# A helical minibinder against a DUF433 protein

An arginine stands midway along one helix of the target, a DUF433 domain-containing protein from the Parcubacteria group. Its side chain offers two kinds of surface: a hydrocarbon stem to lie against and a charged tip to pair with. The binder is a 69-residue miniprotein that faces this site with two helices.

Target sequence: MQSLNEIITDEQTGKPTIKGTYVTTDIVIDKLADGATIEEIAQTLRITKDQIKAVLKYTLQVRQARAIYLYANNTDSRYNS

Starting binder: DDDDEERERRIEILYRIFTAATDIVEEAIERAFDNEDDDEEAQTRAIRLARVAFEMQERALEAMLEVEA

The two are predicted to dock like this:
Amino acid sequence: MQSLNEIITDEQTGKPTIKGTYVTTDIVIDKLADGATIEEIAQTLRITKDQIKAVLKYTLQVRQARAIYLYANNTDSRYNS
Amino acid sequence: DDDDEERERRIEILYRIFTAATDIVEEAIERAFDNEDDDEEAQTRAIRLARVAFEMQERALEAMLEVEA
Repeated sequence: MQSLNEIITDEQTGKPTIKGTYVTTDIVIDKLADGATIEEIAQTLRITKDQIKAVLKYTLQVRQARAIYLYANNTDSRYNS
Repeated sequence: DDDDEERERRIEILYRIFTAATDIVEEAIERAFDNEDDDEEAQTRAIRLARVAFEMQERALEAMLEVEA
């Protein structure tokens, strides 16, 4: 089953979280940084590999949006000087 | 204005690093999830690459935030 809204903002913590769970995207990324495999992350956090892929894709999208904003905001200042 | 030009150059370099890291993460994700066969060595390499590229991406973004501040 595919879901376009797999990651939500948890209202209690304000953090991006896998829908239907208490697992934040940060927890998944931290486990990856610690050297865990995808299978280990899935088993430890009791989430699916599709949910892990969704976390990674979400993280890329959020970071790209922030980077694009910072890039445009800082290069446009030269025109406005 | 020289400070503004230096800021733009630093942002440009950091954004190039960020973009390169992002491309690597995207490729590594595809390799990690496409290697459902018994090729554990390829999956391990893909995961290791994704981990390093995600860290590079994060550090580049953090550096861009520091330049703006």

All structures here are computer models, and their effects on binding are predicted, not measured. Each round applies mutations to the template, the best design so far, and is judged against it.

Round 1. With Phe18 to Leu and Phe33 to Ala, both in the first helix, the binder is predicted to bind worse. Phe18 lies against target Arg63, Gln64 and Ala67, and leucine no longer reaches the arginine. Phe33 covers target Ile38, Lys49, Lys53 and Leu56, whereas alanine only brushes Lys53. New hydrogen bonds elsewhere apparently cannot replace this packing, though neither mutation can be blamed alone.

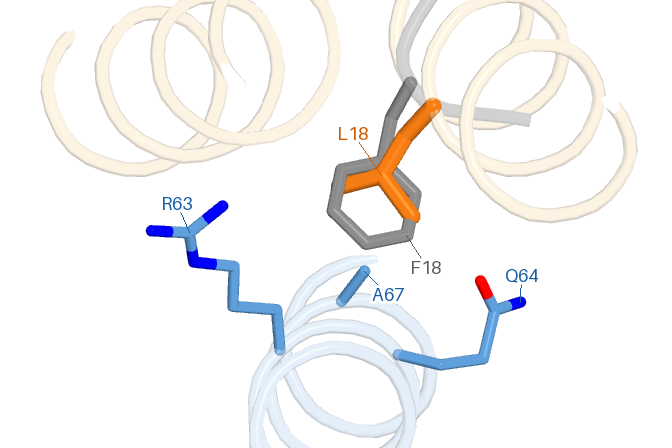
Phe18 to Leu beside target Arg63, Gln64 and Ala67, with the old side chain gray, the new one orange and target residues blue. These views use one predicted model apiece and draw its polar contacts as dashes; the text follows the consensus of the predictions, so the two can differ.

Round 2. The combination of Glu12 to Met, Phe18 to Met and Ala32 to Gly underperforms in silico. Met12 keeps the contact with target Tyr71, but Met18 loses target Gln64, and binder Glu30 gives up its salt bridge to target Lys57. Binder position 32 makes no steady contact, although glycine could weaken its helix.

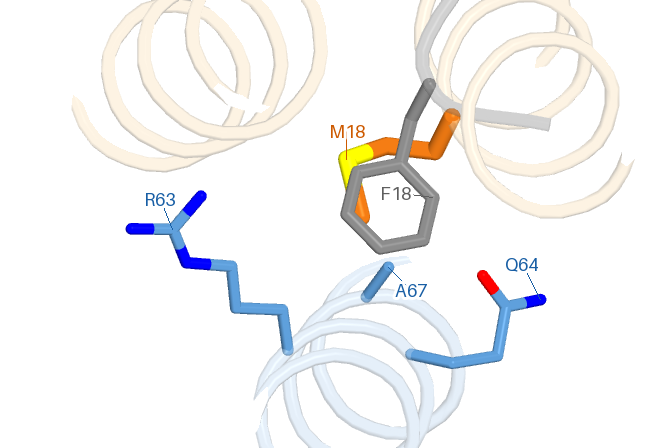
Phe18 to Met, with target Arg63, Gln64 and Ala67.

Round 3. For Ile11 to Met and Thr22 to Ser, the predicted effect is positive, and this design becomes the template. Met11 meets the same target residues as isoleucine, Tyr71 and Asn74, perhaps fitting them more flexibly. Ser22 trades packing on target Gln64 for a light touch there and at Leu60. Binder Asp34 also gains a salt bridge to target Lys53.

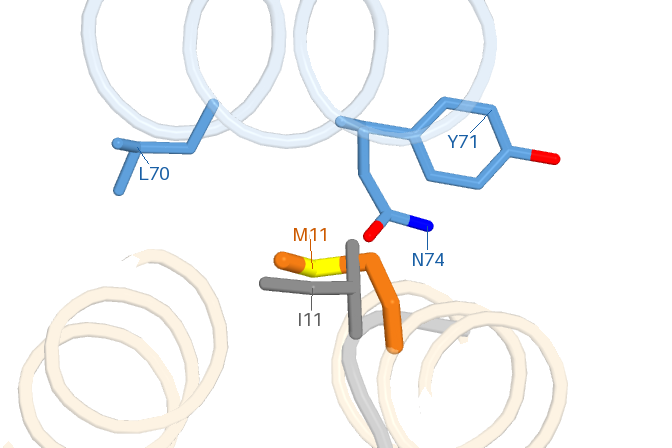
Ile11 to Met, with target Leu70, Tyr71 and Asn74.

Round 4. Glu8 to Arg and Glu58 to Asp leave predicted binding about the same, so the template stays. Position 8 only grazes the target near Asn74 with either charge. In the second helix, both acids at position 58 make just marginal contact with target Arg63.

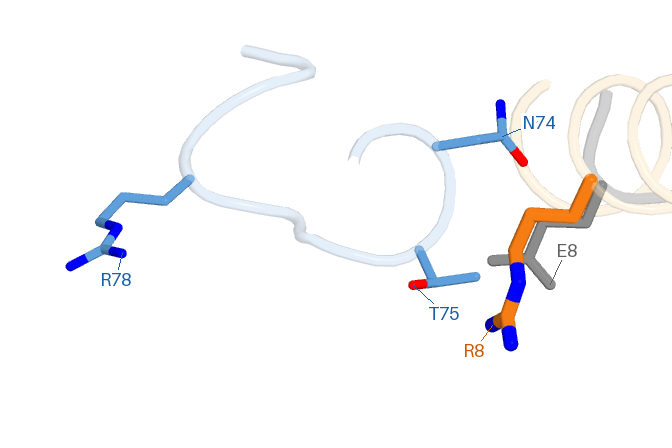
Glu8 to Arg, with target Asn74, Thr75 and Arg78.

Round 5. Thr44 to Gln and Leu65 to Ala, both in the second helix, have a neutral predicted effect and are not kept. Gln44 reaches Thr37 in a target loop, while Ala65 nearly loses hold of target Leu70. The changes may cancel, or both may matter little.

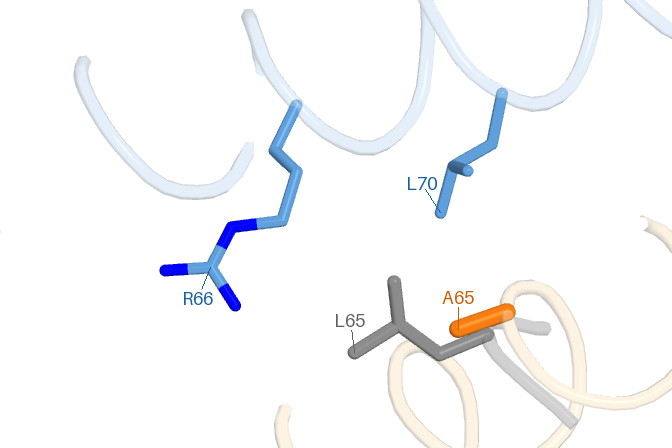
Leu65 to Ala, with target Arg66 and Leu70.

Round 6. Carrying Asp4 to Glu, Ala50 to Val and Arg51 to Leu, the design outperforms the template in silico and replaces it. Leu51 rests on target Leu32 and Ala33 as arginine did, and a nonpolar side chain plausibly suits that patch better. Val50 just reaches target Leu56, and Glu4 stays clear of the interface. Binder Glu30 gains a salt bridge to target Lys53, while binder Gln57 lets go of target Arg63.

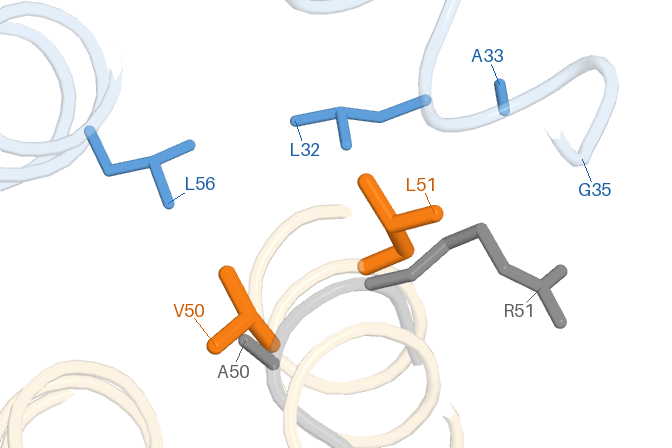
Arg51 to Leu and Ala50 to Val, with target Leu32, Ala33 and Leu56.

Round 7. After Ser22 to Leu and Glu40 to Lys, the binder is predicted to bind far worse. Leu22 packs against target Leu60 and Gln64, and Lys40 forms a salt bridge with target Glu39, while binder Glu58 loses its packing on target Arg63. These mostly added contacts do not explain the drop, though leucine may crowd a space that serine fits.

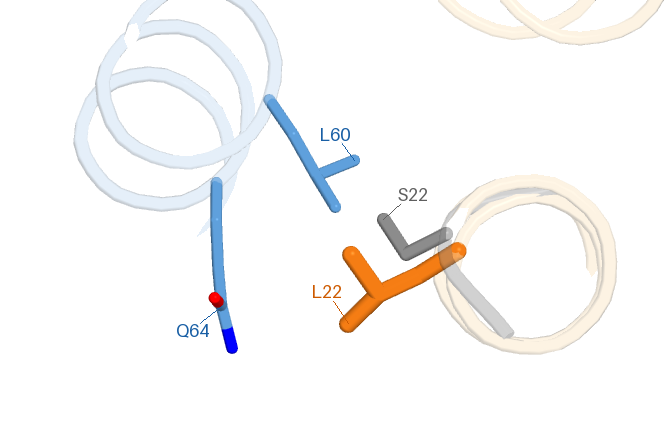
Ser22 to Leu, with target Leu60 and Gln64.

Round 8. Glu26 to Ile and Phe33 to Tyr make no clear difference in silico, and the template stands. Ile26 takes over the contact with target Leu60. Tyr33 keeps its ring against target Ile38, Lys49 and Lys53, exchanging contact with Ile52 and Leu56 for hydrogen bonds to the backbone of both lysines. The trade appears roughly even.

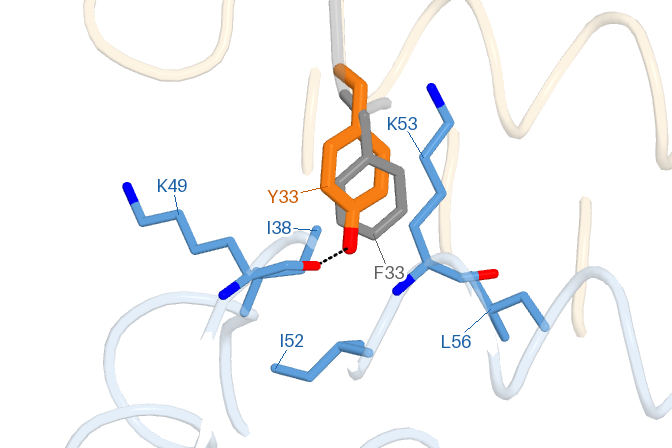
Phe33 to Tyr, with target Ile38, Lys49, Ile52, Lys53 and Leu56.

Round 9. The predicted effect of Ala32 to Leu and Ile47 to Phe is strongly negative. The new leucine presses on target Ile38, while Phe47 leaves that residue for target Gly35 and Ala36, keeping target Leu32. Binder Gln43, Leu51 and Phe54 each lose a contact, suggesting that the added bulk displaces the second helix.

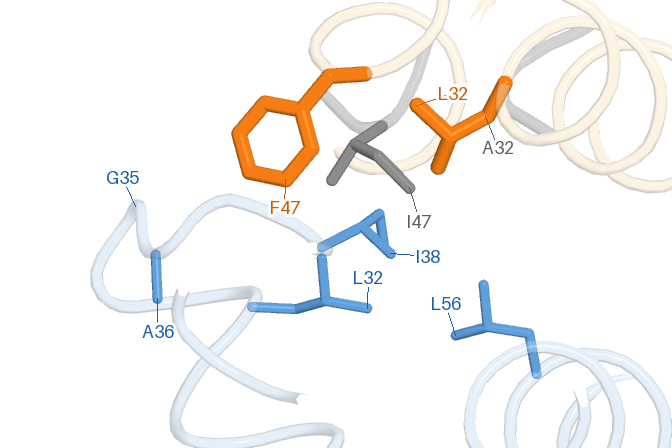
Ile47 to Phe and Ala32 to Leu, with target Leu32, Gly35, Ala36 and Ile38.

Round 10. Together, Phe18 to Tyr and Glu30 to Gln underperform by a wide margin in silico. Tyr18 retains the ring's packing and adds hydrogen bonds to the backbone of target Arg63 and Gln64. Neutral Gln30, however, forfeits the salt bridges to target Lys53 and Lys57. Lost charge pairing is a plausible cause, but the hydroxyl may also be costly.

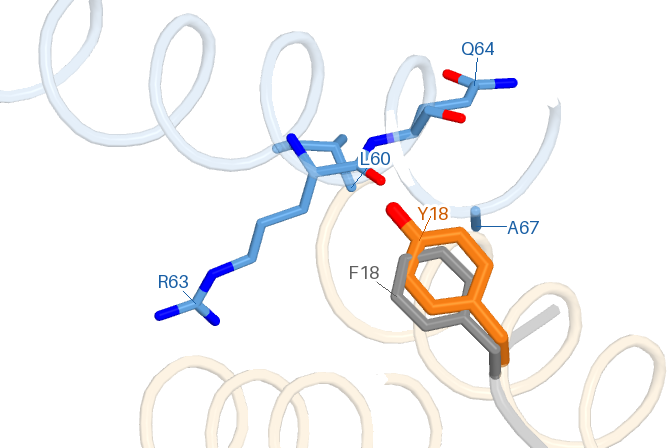
Phe18 to Tyr, with target Leu60, Arg63, Gln64 and Ala67.

Round 11. A design with Phe33 to Gln and Phe54 to His is predicted to bind far worse. In the template, Phe33 covers the patch around target Ile38 and Leu56, and Phe54 lies along target Leu56, Thr59, Leu60 and Arg63. With both rings replaced by polar groups, the complex cannot be modelled reliably, which suggests that at least one is a hydrophobic anchor.

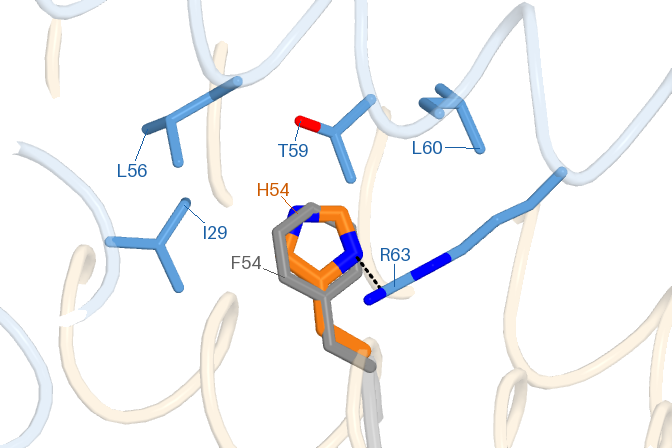
Phe54 to His, with target Leu56, Thr59, Leu60 and Arg63.

Round 12. Phe18 to Tyr and Phe54 to Tyr have a large negative predicted effect. Tyr18 bonds to the target backbone as before, and Tyr54 bonds to the backbone of target Leu56 but loses Leu60. A buried hydroxyl must shed its water, and these bonds may not repay that cost. Tyr18 appears in this loss and in round 10, but never alone.

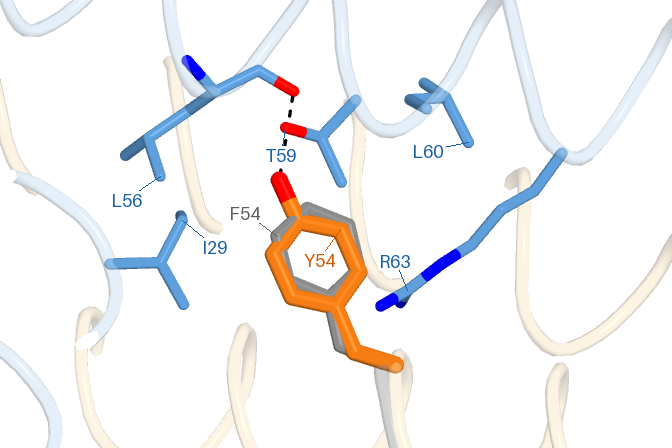
Phe54 to Tyr, with target Leu56, Thr59, Leu60 and Arg63.

Round 13. With Phe33 to Val and Leu61 to Phe, the design underperforms heavily in silico. Val33 keeps target Lys49 and Lys53 but misses the nonpolar Ile38, Ile52 and Leu56. Phe61 shifts from target Arg63 toward Leu70, still touching Arg66 and Ala67. The result is consistent with position 33 needing a large ring, although Phe61 could contribute.

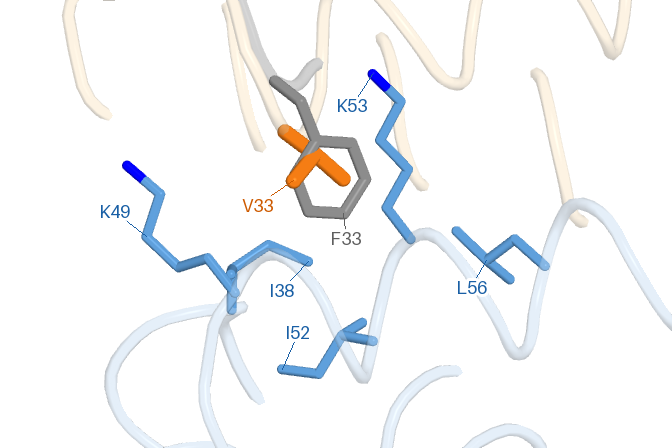
Phe33 to Val, with target Ile38, Lys49, Ile52, Lys53 and Leu56.

Round 14. Given Glu58 to Asp and Glu68 to Asn, the binder is predicted to bind better and becomes the template. Asp58 holds the salt bridge to target Arg63 that glutamate makes in the preceding template. Asn68 hydrogen-bonds to the backbone of target Leu70, whereas glutamate bonded to Asn73. Asp58 brought no gain in round 4, hinting that Asn68 matters more, but the background and partner mutation differed.

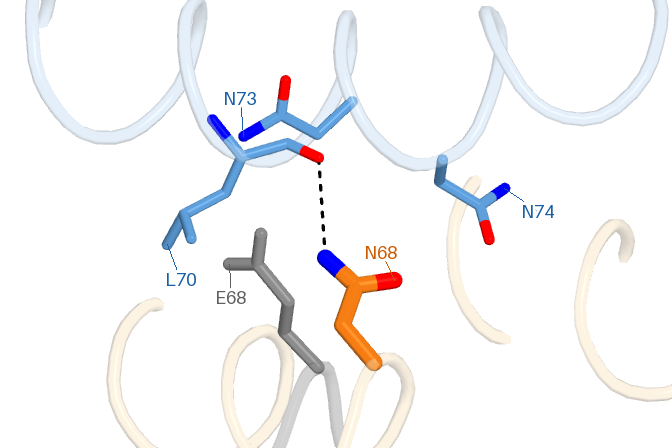
Glu68 to Asn, with target Leu70, Asn73 and Asn74.

Round 15. For Glu8 to Tyr, Phe18 to Asn and Asn68 to His, the predicted effect is negative. Tyr8 settles against target Thr75, but Asn18 keeps only target Ala67, and His68 loses the bond to the backbone of target Leu70. The peripheral gain probably cannot offset these losses.

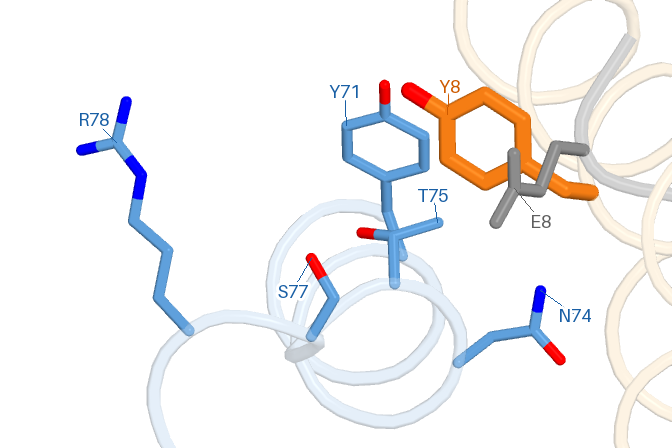
Glu8 to Tyr, with target Tyr71, Asn74, Thr75 and Arg78.

Round 16. Glu6 to Arg in the first helix and Asp37 to Glu in the loop leave predicted binding essentially unchanged and are not adopted. Neither position touches the target steadily, before or after.

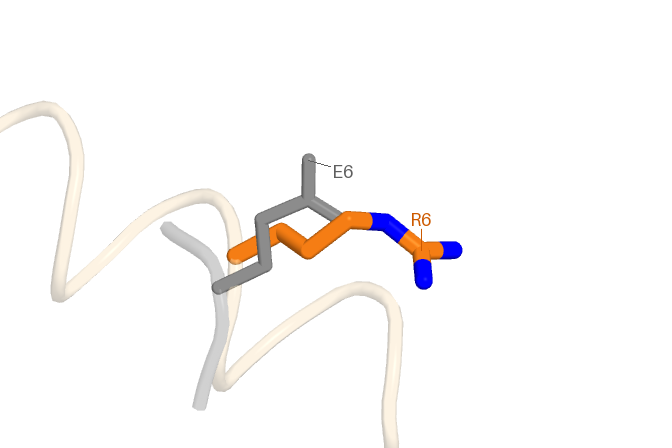
Glu6 to Arg, with no target residue near enough to be drawn.

The best design is the round 14 template, which carries the mutations of rounds 3, 6 and 14. Its interface is modelled with confidence, and it is predicted to bind far better than the starting binder.

Final binder: DDDEEERERRMEILYRIFTAASDIVEEAIERAFDNEDDDEEAQTRAIRLVLVAFEMQDRALEAMLEVNA

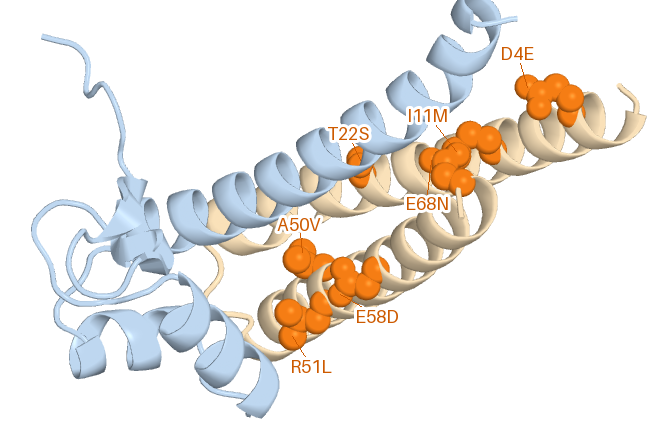
The final complex, with the target pale blue, the binder pale orange and the side chains that differ from the start as orange spheres.

Since mutations were made in groups, preferences at single positions remain inferences. The predictions favor three aromatic anchors on the binder: Phe18 against target Arg63, Gln64 and Ala67, Phe33 over target Ile38, Ile52 and Leu56, and Phe54 along target Thr59, Leu60 and Arg63. Only position 33 appears to tolerate tyrosine. Around them, the favored design places medium-sized nonpolar side chains: Met11 on target Tyr71, Ile47 and Leu51 on target Leu32, and Leu61 on target Arg63.

Among polar groups, the predictions favor an acid at binder position 30 for target Lys53 and Lys57, another at 58 for target Arg63, and asparagine at 68 for the backbone of target Leu70. They weigh against smaller or strongly polar replacements for the anchors, hydroxyls at 18 and 54, and added bulk at binder positions 22, 32 and 47, even where it creates new contacts.